Designing an antibody Fv against a Roadblock/LAMTOR2 domain protein

The binder covers a mostly helical surface on a Roadblock/LAMTOR2 domain-containing protein from a Candidatus Bathyarchaeota archaeon. Helices from near the two ends of the sequence, together with an adjoining loop, present aromatic and aliphatic side chains among lysines and acidic residues.

The target sequence is MKGAKKKLAKISKICEWILAAHEKIRFAMVIDGLGNVQCLKTIGLYELPSEISSRLGDSLAVMAGSLFKDLSLYHGAFEYTIVKHARFSTVGLRLKNAFLVFVVAGEATAEFVNHVRDTLRIYGVETE

The starting Fv is VH: EVTLKESGPALVKPTQTLTLTCTFSGFPFTTDFDEIGWIRQPPGKALEWLANIWSDDTKRYNPSLKNRLTISKDTSKNQVVLTMTNMDPVDTATYYCARITRHYATVWGQGTMVTVSS VL: DIQMTQSPSSLSASVGDRVTITCLASEDGNDIVAWYQQKPGKAPKLLIYAADKLESGVPSRFSGSGSGTDYTLTISSLQPEDFATYYCQQSFSYPRTFGGGTKVEIK

Predicted structure:
Amino acid sequence: MKGAKKKLAKISKICEWILAAHEKIRFAMVIDGLGNVQCLKTIGLYELPSEISSRLGDSLAVMAGSLFKDLSLYHGAFEYTIVKHARFSTVGLRLKNAFLVFVVAGEATAEFVNHVRDTLRIYGVETE
Amino acid sequence: EVTLKESGPALVKPTQTLTLTCTFSGFPFTTDFDEIGWIRQPPGKALEWLANIWSDDTKRYNPSLKNRLTISKDTSKNQVVLTMTNMDPVDTATYYCARITRHYATVWGQGTMVTVSS
Amino acid sequence: DIQMTQSPSSLSASVGDRVTITCLASEDGNDIVAWYQQKPGKAPKLLIYAADKLESGVPSRFSGSGSGTDYTLTISSLQPEDFATYYCQQSFSYPRTFGGGTKVEIK
């Protein structure tokens, strides 16, 4: 019970750490291996209805685990995806036992994503 | 290696505007997470955060200073500039610029002492 | 605003002593907390980041701990070169704020 409570508290802090990592990050959501949302947080007027947030997480997880599965046999495990829209970029990032979705105002580069991954590692979040 | 150096006047009269320049080297100040901040320390007192600027021109200011601060950069000269208006004797302090890496001031300048007196 | 209440404000200790300095944050700091050392006439130097991570080049006698609102810097065996003032800082929320400092004097 105590170990499980401490582990859940740590997972919920990921959204806080992601939103604190850079001013451009407006949304963060973590989905565990069972598909349950462990945390979800937004900043400012950026807001997604919960249904859309859930479908977004599910869609990115399907992309990582199914759509690109055959390529992963040749290229190695899925790590992250960046989807650029006109005003925002959405990043799907695999964690060891969870999937992170965050939204960035404007452009998110691979360098940006790697800095976010390094920030998570500093706080003990395994990204692979 | 990364270095930063503060420059500006040592003496400023009350009500005048202070302009400080941070000249840096050893990093290009071009990635999304590149950040330089200003911190001051009155003699014998604690450190106080003033302002930060990121390479993408995002800026944050200490709200306690009520719009007295302006931060800007000139990447072609490797400089960050802090302007502070309406100086008062309580603003007497050593002013530092620092490179901020993932929230933390990892490299500091030597600091420059600014005295505000009539 | 998150206020950092640092204690003690000063202390005296002998070489070899274990020294503990605390910071209490008025709100959850989310482990985005650092410790700096400042020697007289010099700029601060980063010792600890992310509450408990040792910065490169810092002696292993320095350690950080804590979470939530309670954070601690420990010097396991005080050395003569550790005479300095120590500051905690939270960077989770703006404005970024420092503790009041702890002056460590070697007997």
């Amino acid at each position: 019970m105590k170990g499980a409570k401490k582990k859940l508290a740590k997972i919920s802090k990921i959204c806080e750490w992601i939103l604190a990592a850079h001013e451009k990050i407006r949304f963060a959501m973590v989905i565990d291996g069972l598909g349950n949302v462990q945390c979800l947080k937004t900043i400012g007027l950026y807001e997604l209805p919960s249904e859309i947030s859930s479908r977004l997480g599910d869609s990115l997880a399907v992309m990582a685990g199914s759509l690109f599965k055959d390529l992963s046999l040749y290229h190695g495990a899925f790590e992250y995806t960046i989807v650029k829209h006109a005003r925002f970029s959405t990043v799907g990032l695999r964690l060891k036992n969870a999937f992170l979705v965050f939204v960035v105002a404007g452009e998110a580069t691979a360098e940006f994503v790697n800095h976010v991954r390094d920030t998570l590692r500093i706080y003990g979040v395994e990204t692979e | 290696e990364v270095t930063l150096k503060e420059s500006g006047p040592a003496l400023v009269k009350p009500t005048q505007t202070l302009t400080l320049t941070c000249t840096f080297s050893g990093f290009p100040f071009t990635t999304d997470f590149d950040e330089i901040g200003w911190i001051r320390q009155p003699p014998g007192k604690a450190l106080e955060w003033l302002a930060n600027i990121w390479s993408d021109d995002t800026k944050r200011y200490n709200p306690s200073l009520k719009n007295r601060l302006t931060i800007s950069k000139d990447t072609s000269k490797n400089q960050v500039v802090l302007t502070m208006t309406n100086m008062d004797p309580v603003d007497t302090a050593t002013y530092y610029c620092a490179r901020i890496t993932r929230h933390y001031a990892t490299v500091w300048g030597q600091g420059t002492m600014v005295t505000v007196s009539s | 605003d998150i206020q950092m209440t640092q204690s003690p404000s000063s202390l005296s200790a002998s070489v070899g002593d274990r020294v503990t300095i605390t910071c209490l944050a008025s709100e959850d700091g989310n482990d985005i907390v650092a410790w700096y050392q400042q020697k007289p006439g010099k700029a601060p130097k980063l010792l600890i980041y992310a509450a408990d991570k040792l910065e490169s080049g810092v002696p292993s006698r320095f350690s950080g701990s804590g979470s939530g609102t309670d954070y601690t810097l420990t010097i396991s065996s005080l050395q003569p070169e550790d005479f300095a003032t120590y500051y905690c800082q939270q960077s989770f929320s703006y404005p970024r704020t420092f503790g009041g400092g702890t002056k460590v004097e070697i007997k």

Binder residues carry HC or LC for the heavy or light chain, and unprefixed residues belong to the target. Numbering is sequential along each chain. Every structure and every shift in binding described here comes from computation, not experiment.

We begin with HC D32→L + LC D28→Y. HC D32, in CDR-H1, makes a backbone hydrogen bond to H22, pairs with K24 and rests against F112, while LC D28 forms a salt bridge with K13. When these substitutions enter the starting design, predicted binding is greatly weakened. No reliable complex emerges. Removing two acidic partners of lysines may be responsible, but the effects cannot be separated.

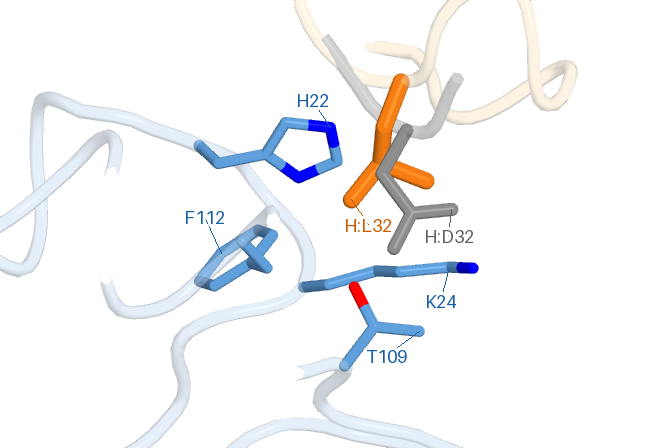
HC D32→L is shown near H22, K24 and F112, with the old side chain gray, the new one orange and target residues blue. Here and below, any dashes link polar atoms that lie close in one sampled model; only those that persist from model to model count as bonds in the text.

Next is LC N30→K + LC A50→I. LC N30, in CDR-L1, hydrogen-bonds to K13 and through its backbone to W17, and LC A50 lies against Y123. As a variant of the starting design, this is a weaker predicted binder. Its placement is uncertain, though a lysine might repel K13, or the branched isoleucine might crowd Y123.

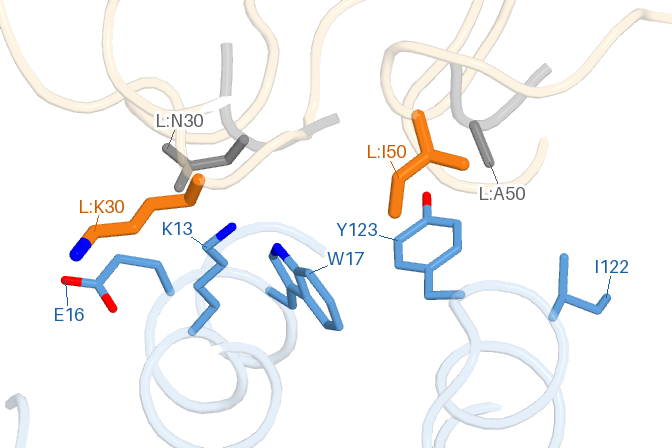
LC N30→K + LC A50→I is shown with K13, W17 and Y123.

LC N30→H + LC I32→A replaces the same asparagine and an isoleucine that touches both W17 and Y123. The pair pushes predicted binding sharply downward, so the starting design stands. Again the model gives no dependable contacts; I suspect alanine leaves the two aromatic rings poorly covered, although the histidine may contribute.

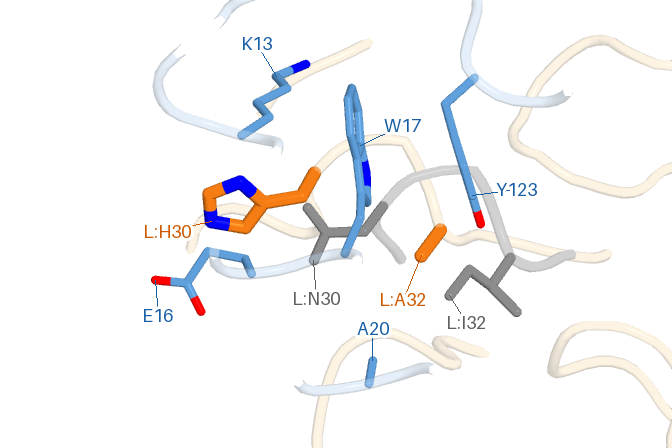
LC N30→H + LC I32→A is shown with K13, W17 and Y123.

In HC R102→H + LC D31→E, the outgoing CDR-H3 arginine pairs with D118 and leans on I122, while the aspartate touches Y123. Set against the starting design, this variant has superior predicted binding and becomes the best design so far. HC H102 keeps the I122 contact and hydrogen-bonds to T119. LC E31 forms a salt bridge with K13, plausibly thanks to its longer reach, as LC N30 loses its bond to that lysine. Either substitution could supply the gain.

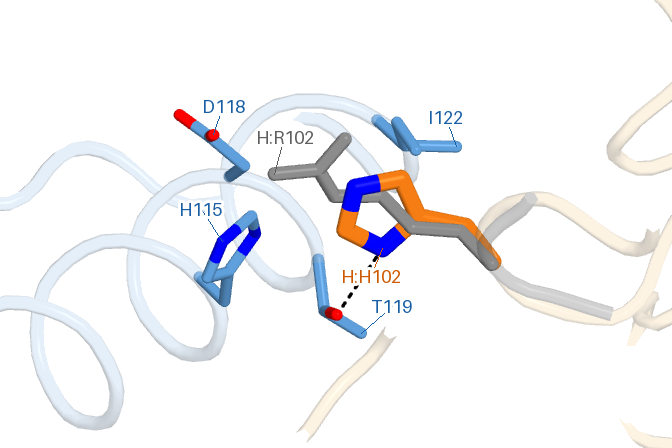
HC R102→H is shown with D118, T119 and I122.

On that background comes HC D32→G + LC N30→F. Here the aspartate touches F112 and the asparagine touches E16, with backbone hydrogen bonds to H22 and W17 respectively. With the pair introduced, modelled binding improves, and both are kept. The backbone bonds survive, LC F30 lies against K13 and E16, and HC D56 gains a hydrogen bond to H22, although LC D28 loses its salt bridge. The ring may cover the aliphatic stems of those charged residues, and glycine may let CDR-H1 resettle, since HC F33 trades A21 and H22 for E111.

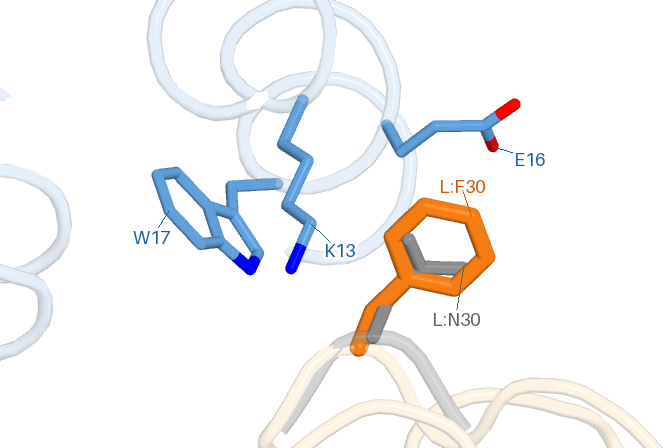
LC N30→F is shown with K13, E16 and W17.

LC F92→R changes a CDR-L3 phenylalanine resting against E16. As a variant of the best design so far, it is a stronger predicted binder and is carried forward. The arginine forms a salt bridge with E16, which apparently outweighs its proximity to the positive K41. HC H103 also gains hydrogen bonds to Y123 and the W17 backbone.

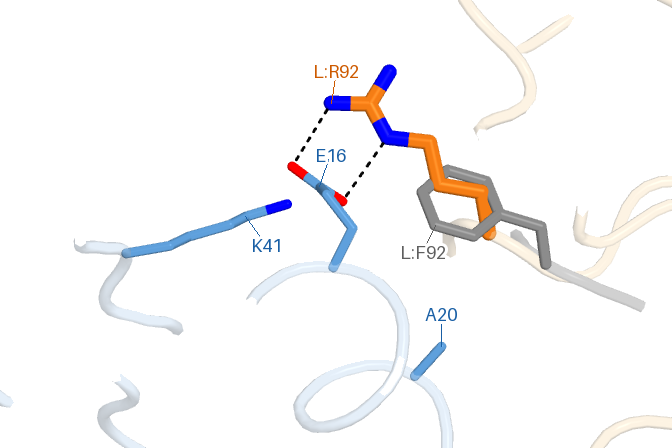
LC F92→R is shown with E16, A20 and K41.

HC W54→Q replaces a CDR-H2 tryptophan that covers H22 and E23. This pushes computed binding downward, and the tryptophan stays. Glutamine touches and hydrogen-bonds to H22 but gives up E23, while HC D56 and HC T58 lose contacts with H22. The broad indole probably supports this loop contact better than a flexible amide does.

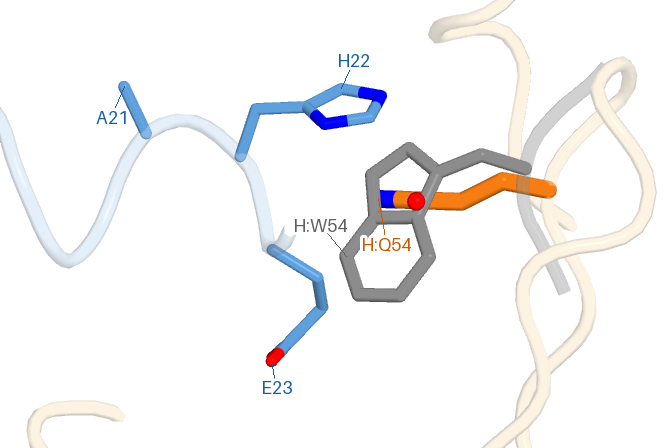
HC W54→Q is shown with A21, H22 and E23.

LC I32→E + LC R92→N alters the isoleucine against W17 and Y123 and the arginine paired with E16. Compared with the best design so far, its predicted binding is far inferior. No trustworthy arrangement is found, but placing a carboxylate against aromatic rings and removing a salt bridge could each be costly.

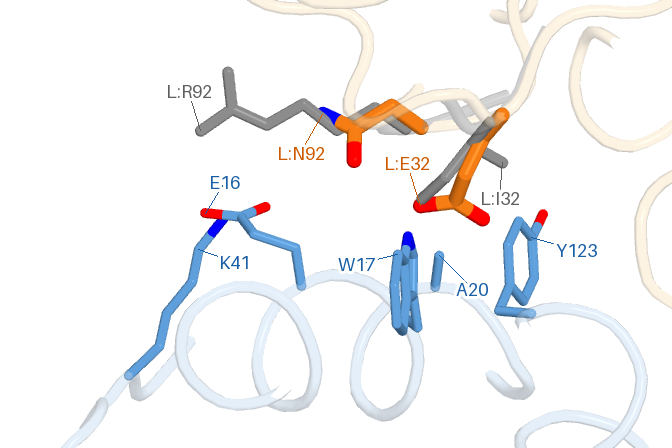
LC I32→E + LC R92→N is shown with E16, W17 and Y123.

HC W54→S + LC F30→G exchanges two rings for small residues, the first at H22 and E23, the second at K13 and E16. When both go into the best design so far, predicted binding is severely weakened. The binder cannot be placed with confidence; lost packing at two separate patches is a reasonable guess.

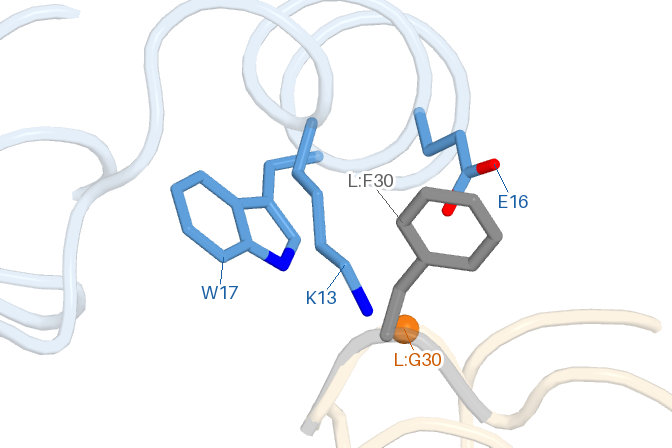
LC F30→G is shown with K13, E16 and W17.

LC F30→Y + LC R92→Y changes the ring over K13 and E16 along with the arginine bridging to E16. This design is a weaker predicted binder and is set aside. LC Y30 preserves the phenylalanine's contacts, LC Y92 hydrogen-bonds to E16 and K41, and LC R96 loses its bond to the A20 backbone. Neutral hydrogen bonds may not repay the lost charge pair, though neither tyrosine is tested alone.

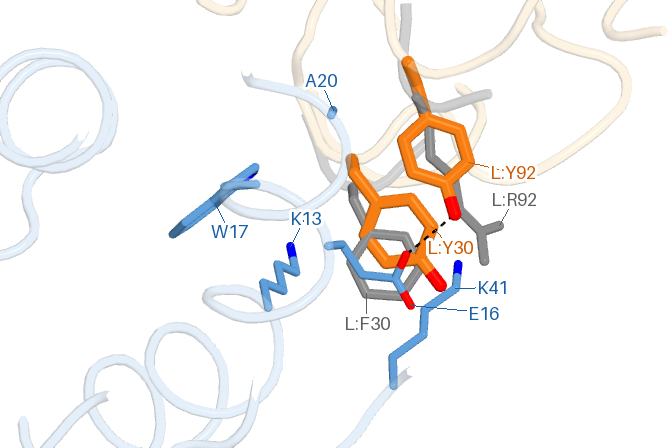
LC F30→Y + LC R92→Y is shown with K13, E16 and K41.

HC H103→N replaces a histidine that touches A20, A21 and Y123 and hydrogen-bonds to Y123 and the backbones of W17 and A21. The substitution pushes predicted binding upward and is retained. Yet asparagine only grazes A20 and A21, and LC R96 loses its bond to A20. The contacts do not explain this gain.

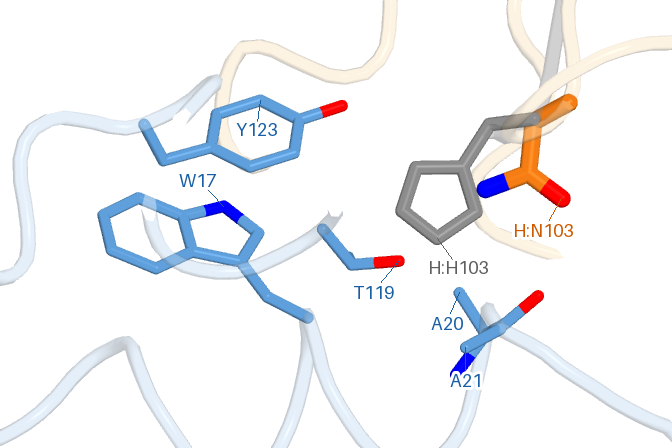
HC H103→N is shown with W17, A20, A21 and Y123.

LC F30→D acts on a ring that now contacts L8 as well as K13 and E16. Set against the best design so far, its modelled binding is inferior. Aspartate keeps the backbone bond to W17, and both it and LC D28 pair with K13. However, it loses L8 and brings negative charge close to E16, which probably costs more than the salt bridges return.

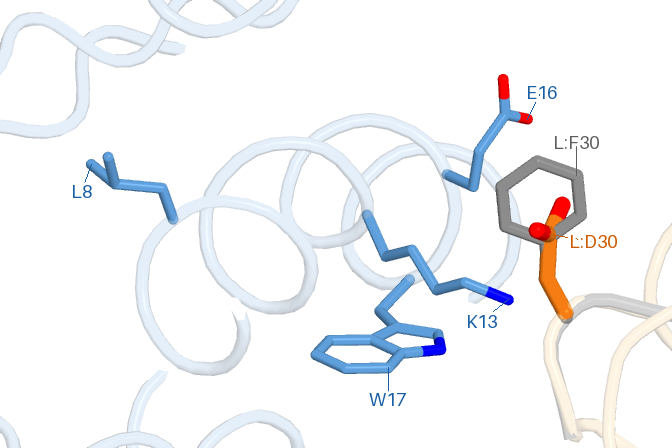
LC F30→D is shown with L8, K13, E16 and W17.

LC Y94→R changes a CDR-L3 tyrosine that just brushes E23. When it is introduced, predicted binding is essentially unchanged, and the tyrosine stays. Arginine adds a salt bridge to E23 and a hydrogen bond to the A20 backbone. Losses elsewhere may offset these, as HC H102 leaves H115 and LC I32 leaves Y123.

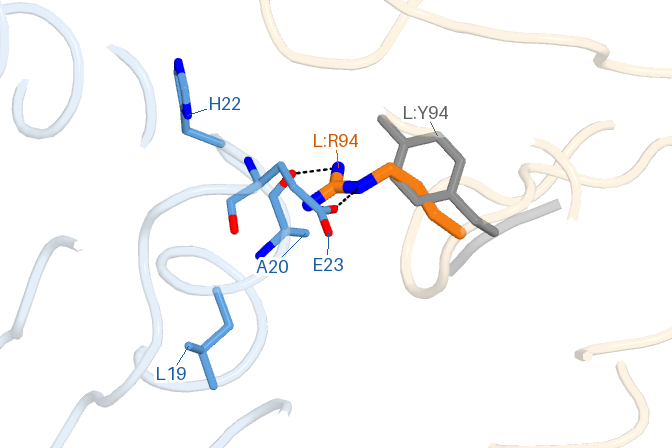
LC Y94→R is shown with A20 and E23.

HC H102→I replaces the histidine that lies against H115, D118 and I122 and hydrogen-bonds to T119. As a variant of the best design so far, it is a weaker predicted binder. Isoleucine touches all four residues but cannot make the hydrogen bond, suggesting that this partly polar site needs more than hydrophobic bulk.

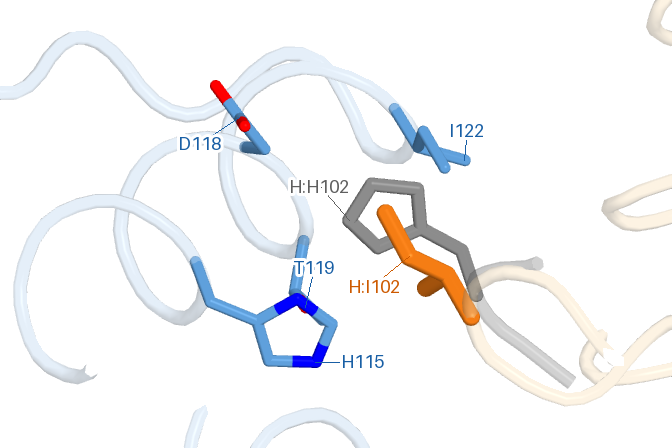
HC H102→I is shown with H115, D118, T119 and I122.

The best design overall carries HC D32→G + HC R102→H + HC H103→N + LC N30→F + LC D31→E + LC F92→R. It is predicted to bind far better than the start, with a confidently modelled interface.

Its sequence is VH: EVTLKESGPALVKPTQTLTLTCTFSGFPFTTGFDEIGWIRQPPGKALEWLANIWSDDTKRYNPSLKNRLTISKDTSKNQVVLTMTNMDPVDTATYYCARITHNYATVWGQGTMVTVSS VL: DIQMTQSPSSLSASVGDRVTITCLASEDGFEIVAWYQQKPGKAPKLLIYAADKLESGVPSRFSGSGSGTDYTLTISSLQPEDFATYYCQQSRSYPRTFGGGTKVEIK

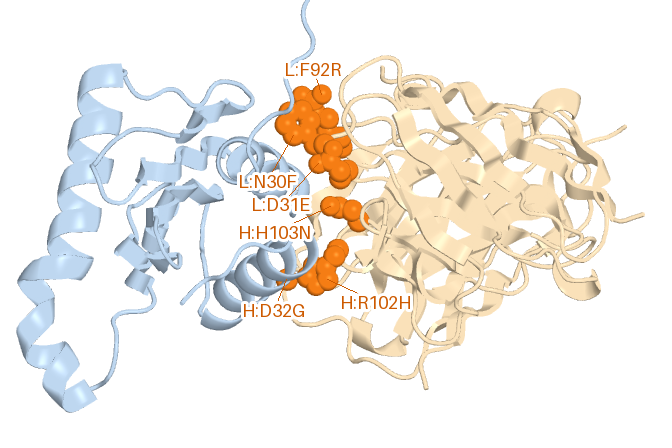
The final complex is shown with the target pale blue, the binder pale orange and side chains that differ from the start as orange spheres.

Along the target's N-terminal helix, the predictions favor phenylalanine at LC 30 spanning K13 and E16, with complementary charges supplied separately by LC E31 and LC R92. They favor retaining the hydrophobic cover over W17, I122 and Y123, provided by LC I32, LC Y49 and the small LC A50, beside the hydrogen bond from HC Y104 to Y123. In CDR-H3 they prefer histidine at HC 102, which both packs and bonds to T119, and asparagine at HC 103, for unclear reasons. At the H22 to K24 loop, the favored design keeps the large HC W54 ring, a backbone bond from HC G32 and salt bridges from HC D56 and HC R60, with HC F33 against F112 nearby.

The predictions argue against aspartate at LC 30, isoleucine at HC 102 and smaller polar residues at HC 54. Shrinking or charging LC I32 also looks unfavorable, though that evidence comes only from paired substitutions. An extra salt bridge or hydrogen bond does not reliably improve predicted binding, so each should be weighed against the packing it displaces.